Biochemist: The target is competence protein ComK from Mammaliicoccus: MTFFKRSENPIYKYQIEYIQHPIQYTNLSVKTLIDDALKIEGANMRTREQYAKYILKVHKLIPLMIYATQDFVLFPTTSKSHFDYMLINAKQIQHIEPLSYHTEIKFKNNNTINIDQDYHLISKKFGESLRLIHYQKYHLRI

The starting minibinder is: MRDLRVEEYENITLEEVKKLSGGKEPAYKNDDELIFVFRSKKYNKLAVIFYDLKTKKAEIFIED

Predicted structure:
């Protein structure tokens, strides 16, 4: 998975972009998708939000650890209610570039997206996602 | 991303941290912390520095 956004197909609510697979469309809510993915970890979206808030000391746009063993962290680009809402897989980012009032992300599969969000905010969320990955690894090394 | 390297520095100056980033200005700053996002010259990979302005400690996250 590289990123998640609102669907370009009006029948569906969201679309999920992958590295090498076709686009997946869904009408499931963000909470349902995240809770379903986290069942095998014995967690849910709320518990992962609280975990990230504790580690990162942040209150808005909370990065979410989905699979700790895969360094799979999704960070939001804006409010969930906003039409430009995206979730970005930090592990898949190759480049982050400022473009005036937008942020360009190039993924490791060479796909690029433009995000209607400030470069400094996106850079902060990327850094927070890496810090979360590191904290998880450090505390599980027993 | 099993190759995420983390290097830690203590008692490091802002000028030394800027040098590590390749002379970049911070991508984010507040009263407590600076964040640098840059391409590591040594590894040719995306990297991030966190610099704590109060403790003068840095953490560098580098893909390897």

Structural biologist: Every structure and outcome here is a computed prediction, and none is a laboratory measurement.

Biochemist: The first trial gives the binder glutamine in place of Val6 and tryptophan in place of Ile35. What happens?

Structural biologist: The modelled interaction is essentially unchanged, so the starting design remains the running best. Gln6 hydrogen-bonds to the target's His134, which valine rested against. Trp35 extends beyond target Lys124 to Gly127, Glu128 and Arg131. Losses elsewhere, including binder Tyr28's hydrogen bond to Lys124, may offset that.

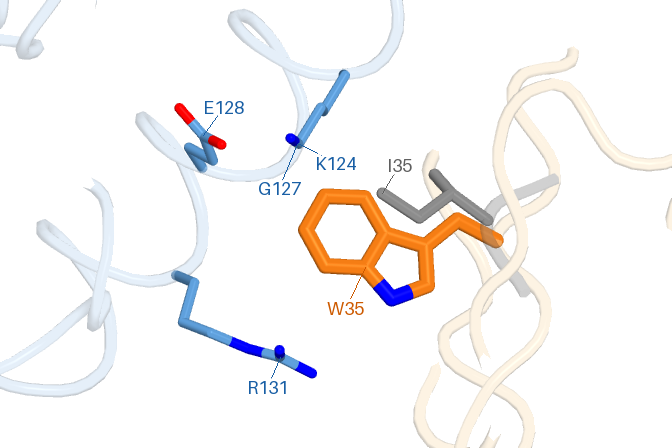
Tryptophan in place of Ile35 near Lys124, Gly127, Glu128 and Arg131, with the old side chain gray, the new orange and target residues blue. Each close-up shows one of several predicted models, with close polar atoms joined by dashes; the discussion ignores those that don't recur across predictions.

Biochemist: What about tyrosine in place of Leu4, with arginine in place of Glu33?

Structural biologist: The pair is computed to be unfavorable, and the binder can't be placed reliably. Leu4 had grazed the target's Leu130 and Ile133, while Glu33 formed a salt bridge with its Arg131. Arginine facing arginine could repel, though either substitution may be responsible.

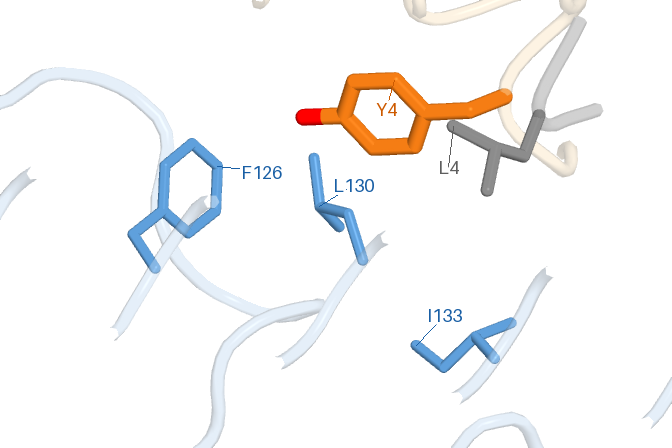
Tyrosine in place of Leu4, with target Phe126, Leu130 and Ile133.

Biochemist: And methionine in place of Phe61, alone?

Structural biologist: The modelled interaction gets stronger, making this the running best. From the binder's fifth strand, methionine meets the same target helix residues as phenylalanine: Leu130, Arg131 and His134. Binder Leu4 also gains contact with His134. A flexible hydrophobic chain may fit this surface better than a rigid ring.

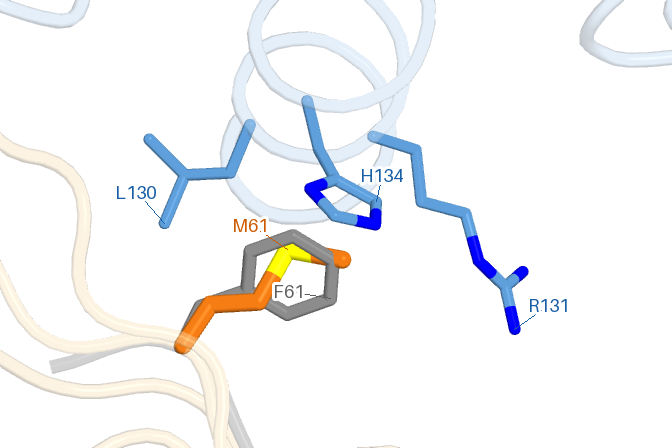
Methionine in place of Phe61, with target Leu130, Arg131 and His134.

Biochemist: From there, what do tryptophan in place of Glu33 and glycine in place of Met61 do?

Structural biologist: They are predicted to destabilize the complex greatly, leaving no trustworthy arrangement. Tryptophan lacks the charge to pair with target Arg131, and glycine has no side chain to cover Leu130, Arg131 and His134. Either loss could matter.

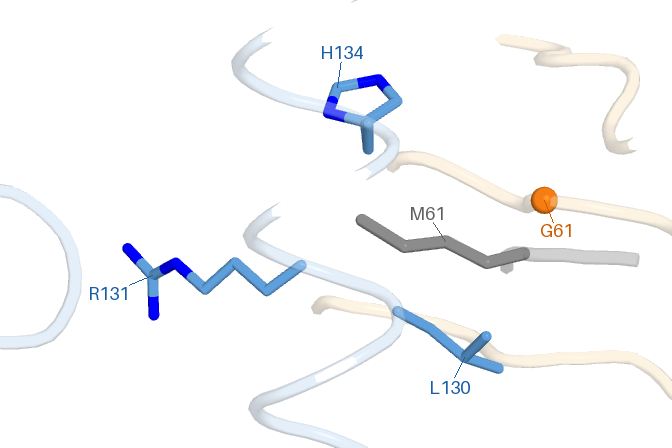
Glycine in place of Met61, with target Leu130, Arg131 and His134.

Biochemist: Next comes tryptophan in place of Leu4, with phenylalanine in place of Tyr28.

Structural biologist: The modelled interaction gets much weaker. Trp4 exchanges leucine's contacts with target Ile133 and His134 for Leu130 and a backbone hydrogen bond to Tyr138. Phe28 still lies against target Lys124, but binder Met61 loses Arg131. The bulky indole may disturb the local fit, although its effect isn't isolated.

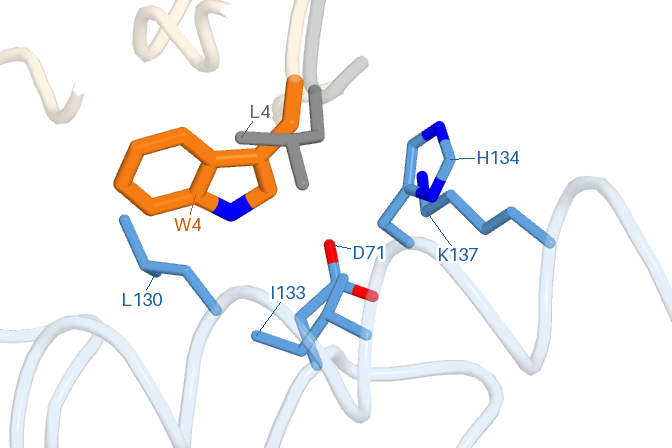
Tryptophan in place of Leu4, with target Asp71, Leu130, Ile133, His134 and Lys137.

Biochemist: How about tyrosine in place of both Ala27 and Phe50?

Structural biologist: That is computed to be highly unfavorable, with the binder's position uncertain. Ala27 sat against the target's Tyr119, its backbone hydrogen-bonded to His120, and Phe50 covered target Gly127 and Arg131. Both substitutions add bulk where the chains already meet, so crowding is plausible.

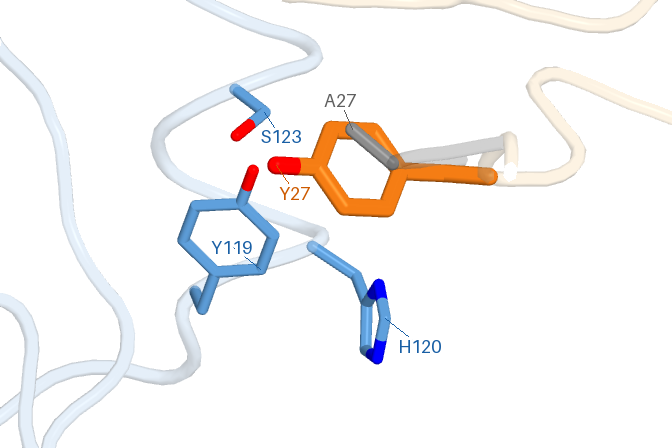
Tyrosine in place of Ala27, overlaid on the earlier design's pose, with target Tyr119, His120 and Ser123.

Biochemist: Suppose we have histidine in place of Met1 and tyrosine in place of Met61.

Structural biologist: The modelled interaction weakens. The binder's first residue shifts from brushing target Asp71 and Lys91 to brushing Thr69 and Gln70. Tyr61 keeps methionine's partners, and binder Glu59 gains a salt bridge with target Arg131, so the contacts don't explain the decline.

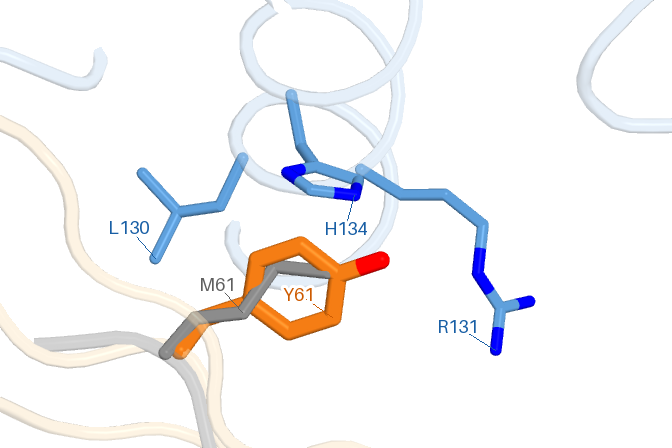
Tyrosine in place of Met61, with target Leu130, Arg131 and His134.

Biochemist: What follows from leucine in place of Tyr28 and alanine in place of Val48?

Structural biologist: A large predicted destabilization. Leu28 hardly reaches target Lys124, where tyrosine rested. On the fourth strand, valine fitted against target Phe126 and Leu130, whereas alanine only skims Gly127 and Leu130. Binder Ala27 also loses its hydrogen bond to His120. Shrinking both side chains probably loosens the fit.

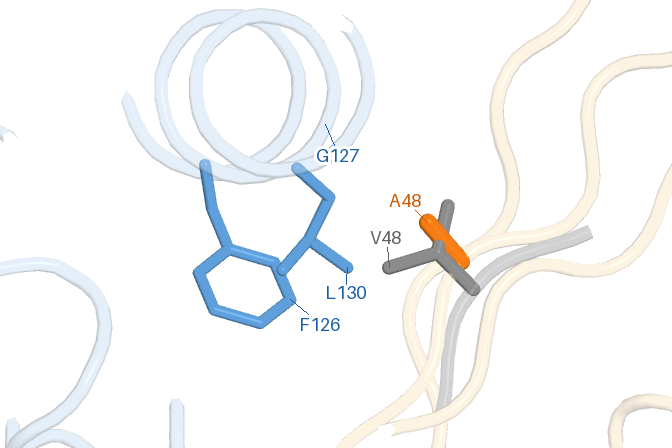
Alanine in place of Val48, with target Phe126, Gly127 and Leu130.

Biochemist: And asparagine in place of Met1, with aspartate in place of Tyr28?

Structural biologist: Together they are computed to be unfavorable. Neither new residue keeps a lasting contact with the target. Met1 contributed little contact, but Tyr28 lay along target Lys124. Aspartate might seem a natural partner for lysine, yet no salt bridge forms between them, perhaps because it is too short.

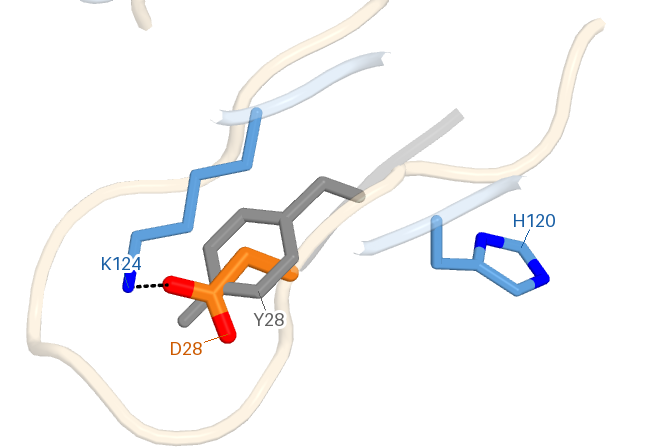
Aspartate in place of Tyr28, with target His120 and Lys124.

Biochemist: Now take methionine in place of Glu33 and proline in place of Arg39.

Structural biologist: The modelled interaction gets weaker. Met33 gives up the salt bridge to target Arg131 and only grazes Lys124. Pro39 loses arginine's hydrogen bond to the backbone of target Gln94, and proline generally suits strands poorly. Binder Glu59 picks up Arg131, apparently without compensating.

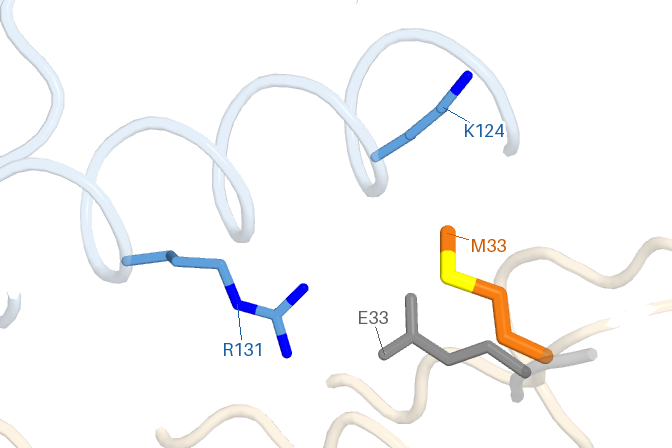
Methionine in place of Glu33, with target Lys124 and Arg131.

Biochemist: What does isoleucine in place of Leu4 do by itself?

Structural biologist: It is predicted to destabilize the complex. Leucine, in a binder loop, nestled against target Ile133 and His134; isoleucine makes only glancing contact with Leu130, Ile133 and Lys137. Since they are isomers, shape probably matters here, with branching next to the backbone fitting less well.

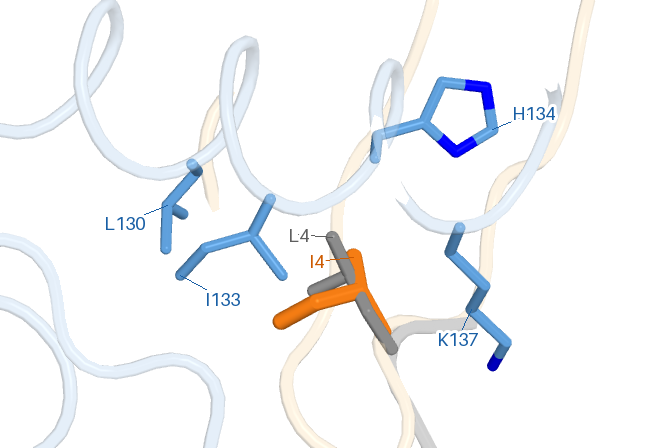
Isoleucine in place of Leu4, with target Leu130, Ile133, His134 and Lys137.

Biochemist: And arginine in place of Tyr28, also alone?

Structural biologist: It is computed to be unfavorable. Arginine scarcely meets target Lys124, and neighboring binder Ala27 loses its Tyr119 contact and its hydrogen bond to His120. Like charges may repel, but since the leucine and aspartate variants also lose their hold on Lys124, the missing ring may matter more.

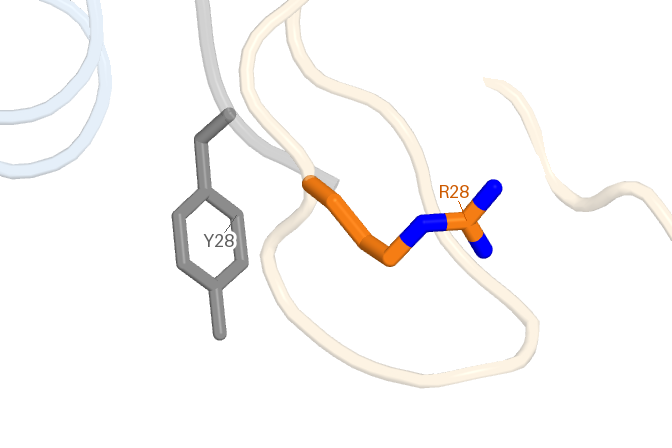
Arginine in place of Tyr28, with the old binder overlaid on the new pose and no target residue near enough to draw.

Biochemist: How does leucine in place of Asp3 fare with phenylalanine in place of Leu46?

Structural biologist: The modelled interaction becomes far weaker, and no dependable placement emerges. Asp3 only brushed target Asp71 and Lys137, while Leu46 was tucked against target Ile93, Gln94 and Phe126. A ring may overfill that spot, though losing the aspartate could contribute.

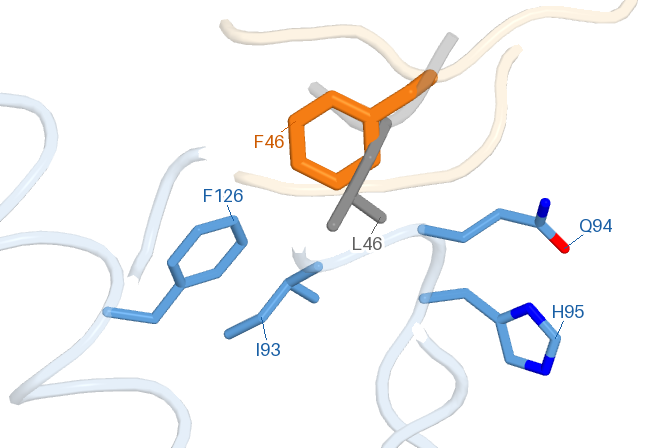
Phenylalanine in place of Leu46, with target Ile93, Gln94, His95 and Phe126.

Biochemist: What about glycine in place of Arg2 and asparagine in place of Glu63?

Structural biologist: They are predicted to stabilize the complex greatly, and this becomes the running best. Gly2 loses a backbone hydrogen bond to target Lys137 and just grazes Asp71 and Lys91. Asn63 trades a salt bridge with target Lys108 for hydrogen bonds to the backbone of Ala90, Lys91 and Ile93, and settles against Lys91, Phe126 and Leu130. Binder Asp64 now hydrogen-bonds to Lys108 through its backbone.

Biochemist: Why might that trade help?

Structural biologist: A short, neutral amide can donate hydrogen bonds to backbone carbonyls, which a carboxylate cannot, and it tolerates burial better. That suggests Asn63 drives the gain, but no trial separates it from Gly2.

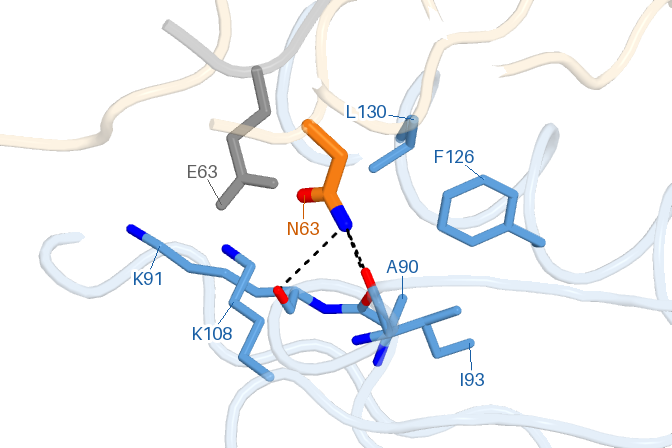
Asparagine in place of Glu63, with target Ala90, Lys91, Ile93, Lys108, Phe126 and Leu130.

Biochemist: On that design, what comes of asparagine in place of Met1 and tyrosine in place of Met61?

Structural biologist: The modelled interaction holds about level, so the running best stands. Met1 had no persistent contact, and Asn1 lightly meets target Lys91, Gln92 and Lys108. Tyr61 retains Leu130, Arg131 and His134, so the ring can be accommodated here.

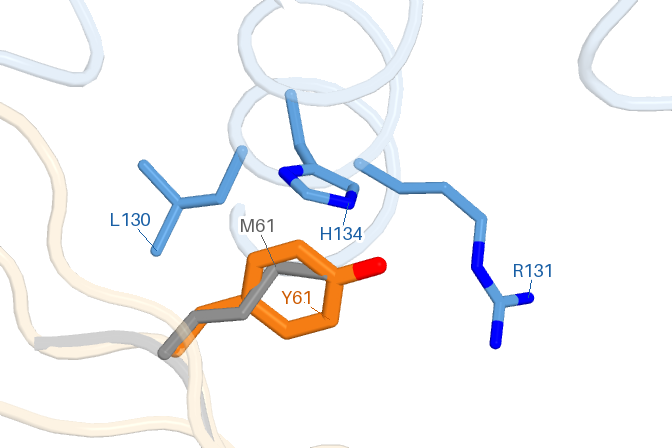
Tyrosine in place of Met61, with target Leu130, Arg131 and His134.

Biochemist: And asparagine in place of Met1, with leucine in place of Ile35?

Structural biologist: This pair is computed to be favorable and becomes the running best. Asn1 merely brushes target Lys91. On the third strand, Leu35 lies against target Gly127, whereas isoleucine met Lys124. Glycine leaves room on a helix surface that leucine may fill well. Still, several contacts disappear, including binder Tyr28's hydrogen bond to Lys124, and the cause of the gain is unclear.

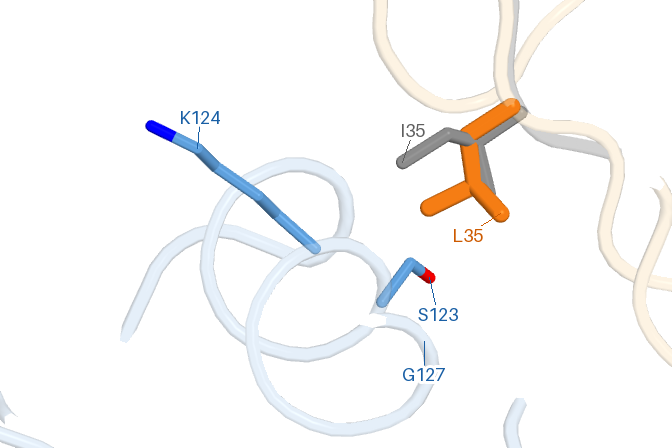
Leucine in place of Ile35, with target Ser123, Lys124 and Gly127.

Biochemist: Building on that, what do glycine in place of Ala27 and tyrosine in place of Met61 do?

Structural biologist: The modelled interaction gets weaker. Gly27 keeps the backbone hydrogen bond to target His120. Tyr61 holds Leu130 and His134 but loses Arg131, while binder Leu4 and Val6 come away from His134. The ring may shift its neighbors, or glycine may loosen the second strand.

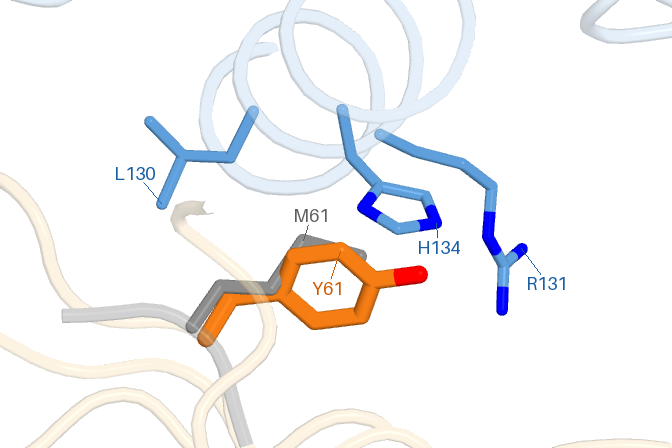
Tyrosine in place of Met61, with target Leu130, Arg131 and His134.

Biochemist: What about tyrosine in place of Met61 with proline in place of Asp64?

Structural biologist: That is predicted to destabilize the complex. Tyr61 keeps methionine's partners, and Pro64 retains the backbone hydrogen bond to target Lys108 while adding contact with Asp71. However, binder Leu4 loses Leu130, Leu35 loses Gly127 and Val37 loses Ser123. With other contacts forming, this suggests a shifted fit that can't be assigned to either substitution.

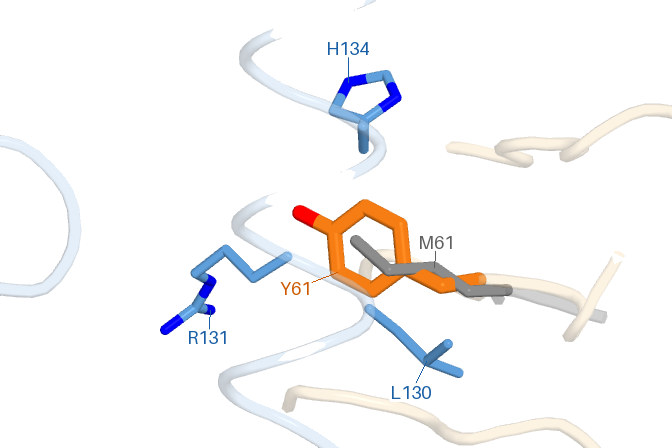
Tyrosine in place of Met61, with target Leu130, Arg131 and His134.

Biochemist: Which design is best overall?

Structural biologist: The one carrying Asn1, Gly2, Leu35, Met61 and Asn63. Its interface is confidently modelled, and its predicted interaction is much stronger than the starting design's. Its sequence is: NGDLRVEEYENITLEEVKKLSGGKEPAYKNDDELLFVFRSKKYNKLAVIFYDLKTKKAEIMIND

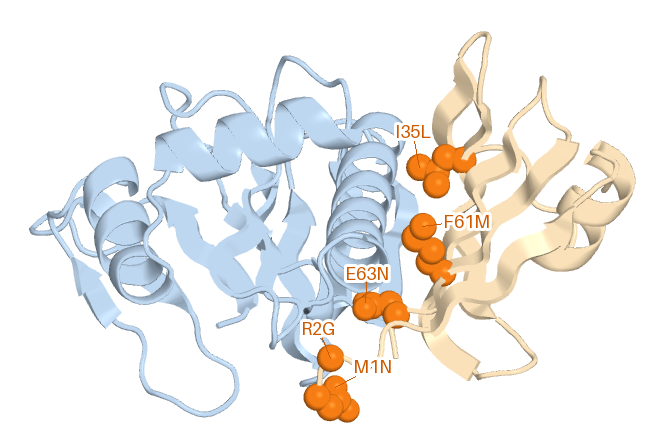
The whole final complex, with the target pale blue, the binder pale orange and side chains that differ from the start as orange spheres.

Biochemist: So what does this target want from a binder?

Structural biologist: The predictions favor well-fitted hydrophobic side chains along the target's helix from Ser123 to His134. On the binder, that means Leu46 and Val48 against Phe126, Leu35 and Phe50 over Gly127, Val37 by Ser123, flexible Met61 across Leu130, Arg131 and His134, and Leu4 and Val6 beside His134. Tyr28 supplies a ring against Lys124.

Around these, they favor a small amide at binder position 63 for the backbone of target Ala90, Lys91 and Ile93, acidic Glu33 for Arg131, and Arg39 for the backbone of Gln94. The binder's backbone at 27 and 64 holds target His120 and Lys108.

Biochemist: And what should it avoid?

Structural biologist: The predictions most clearly disfavor isoleucine at binder position 4, arginine at 28 and phenylalanine rather than methionine at 61, each examined alone. Paired substitutions more tentatively argue against bulkier side chains at 4, 27, 46 and 50, shrinking 48 or 61, proline at 39, and removing the negative charge at 33.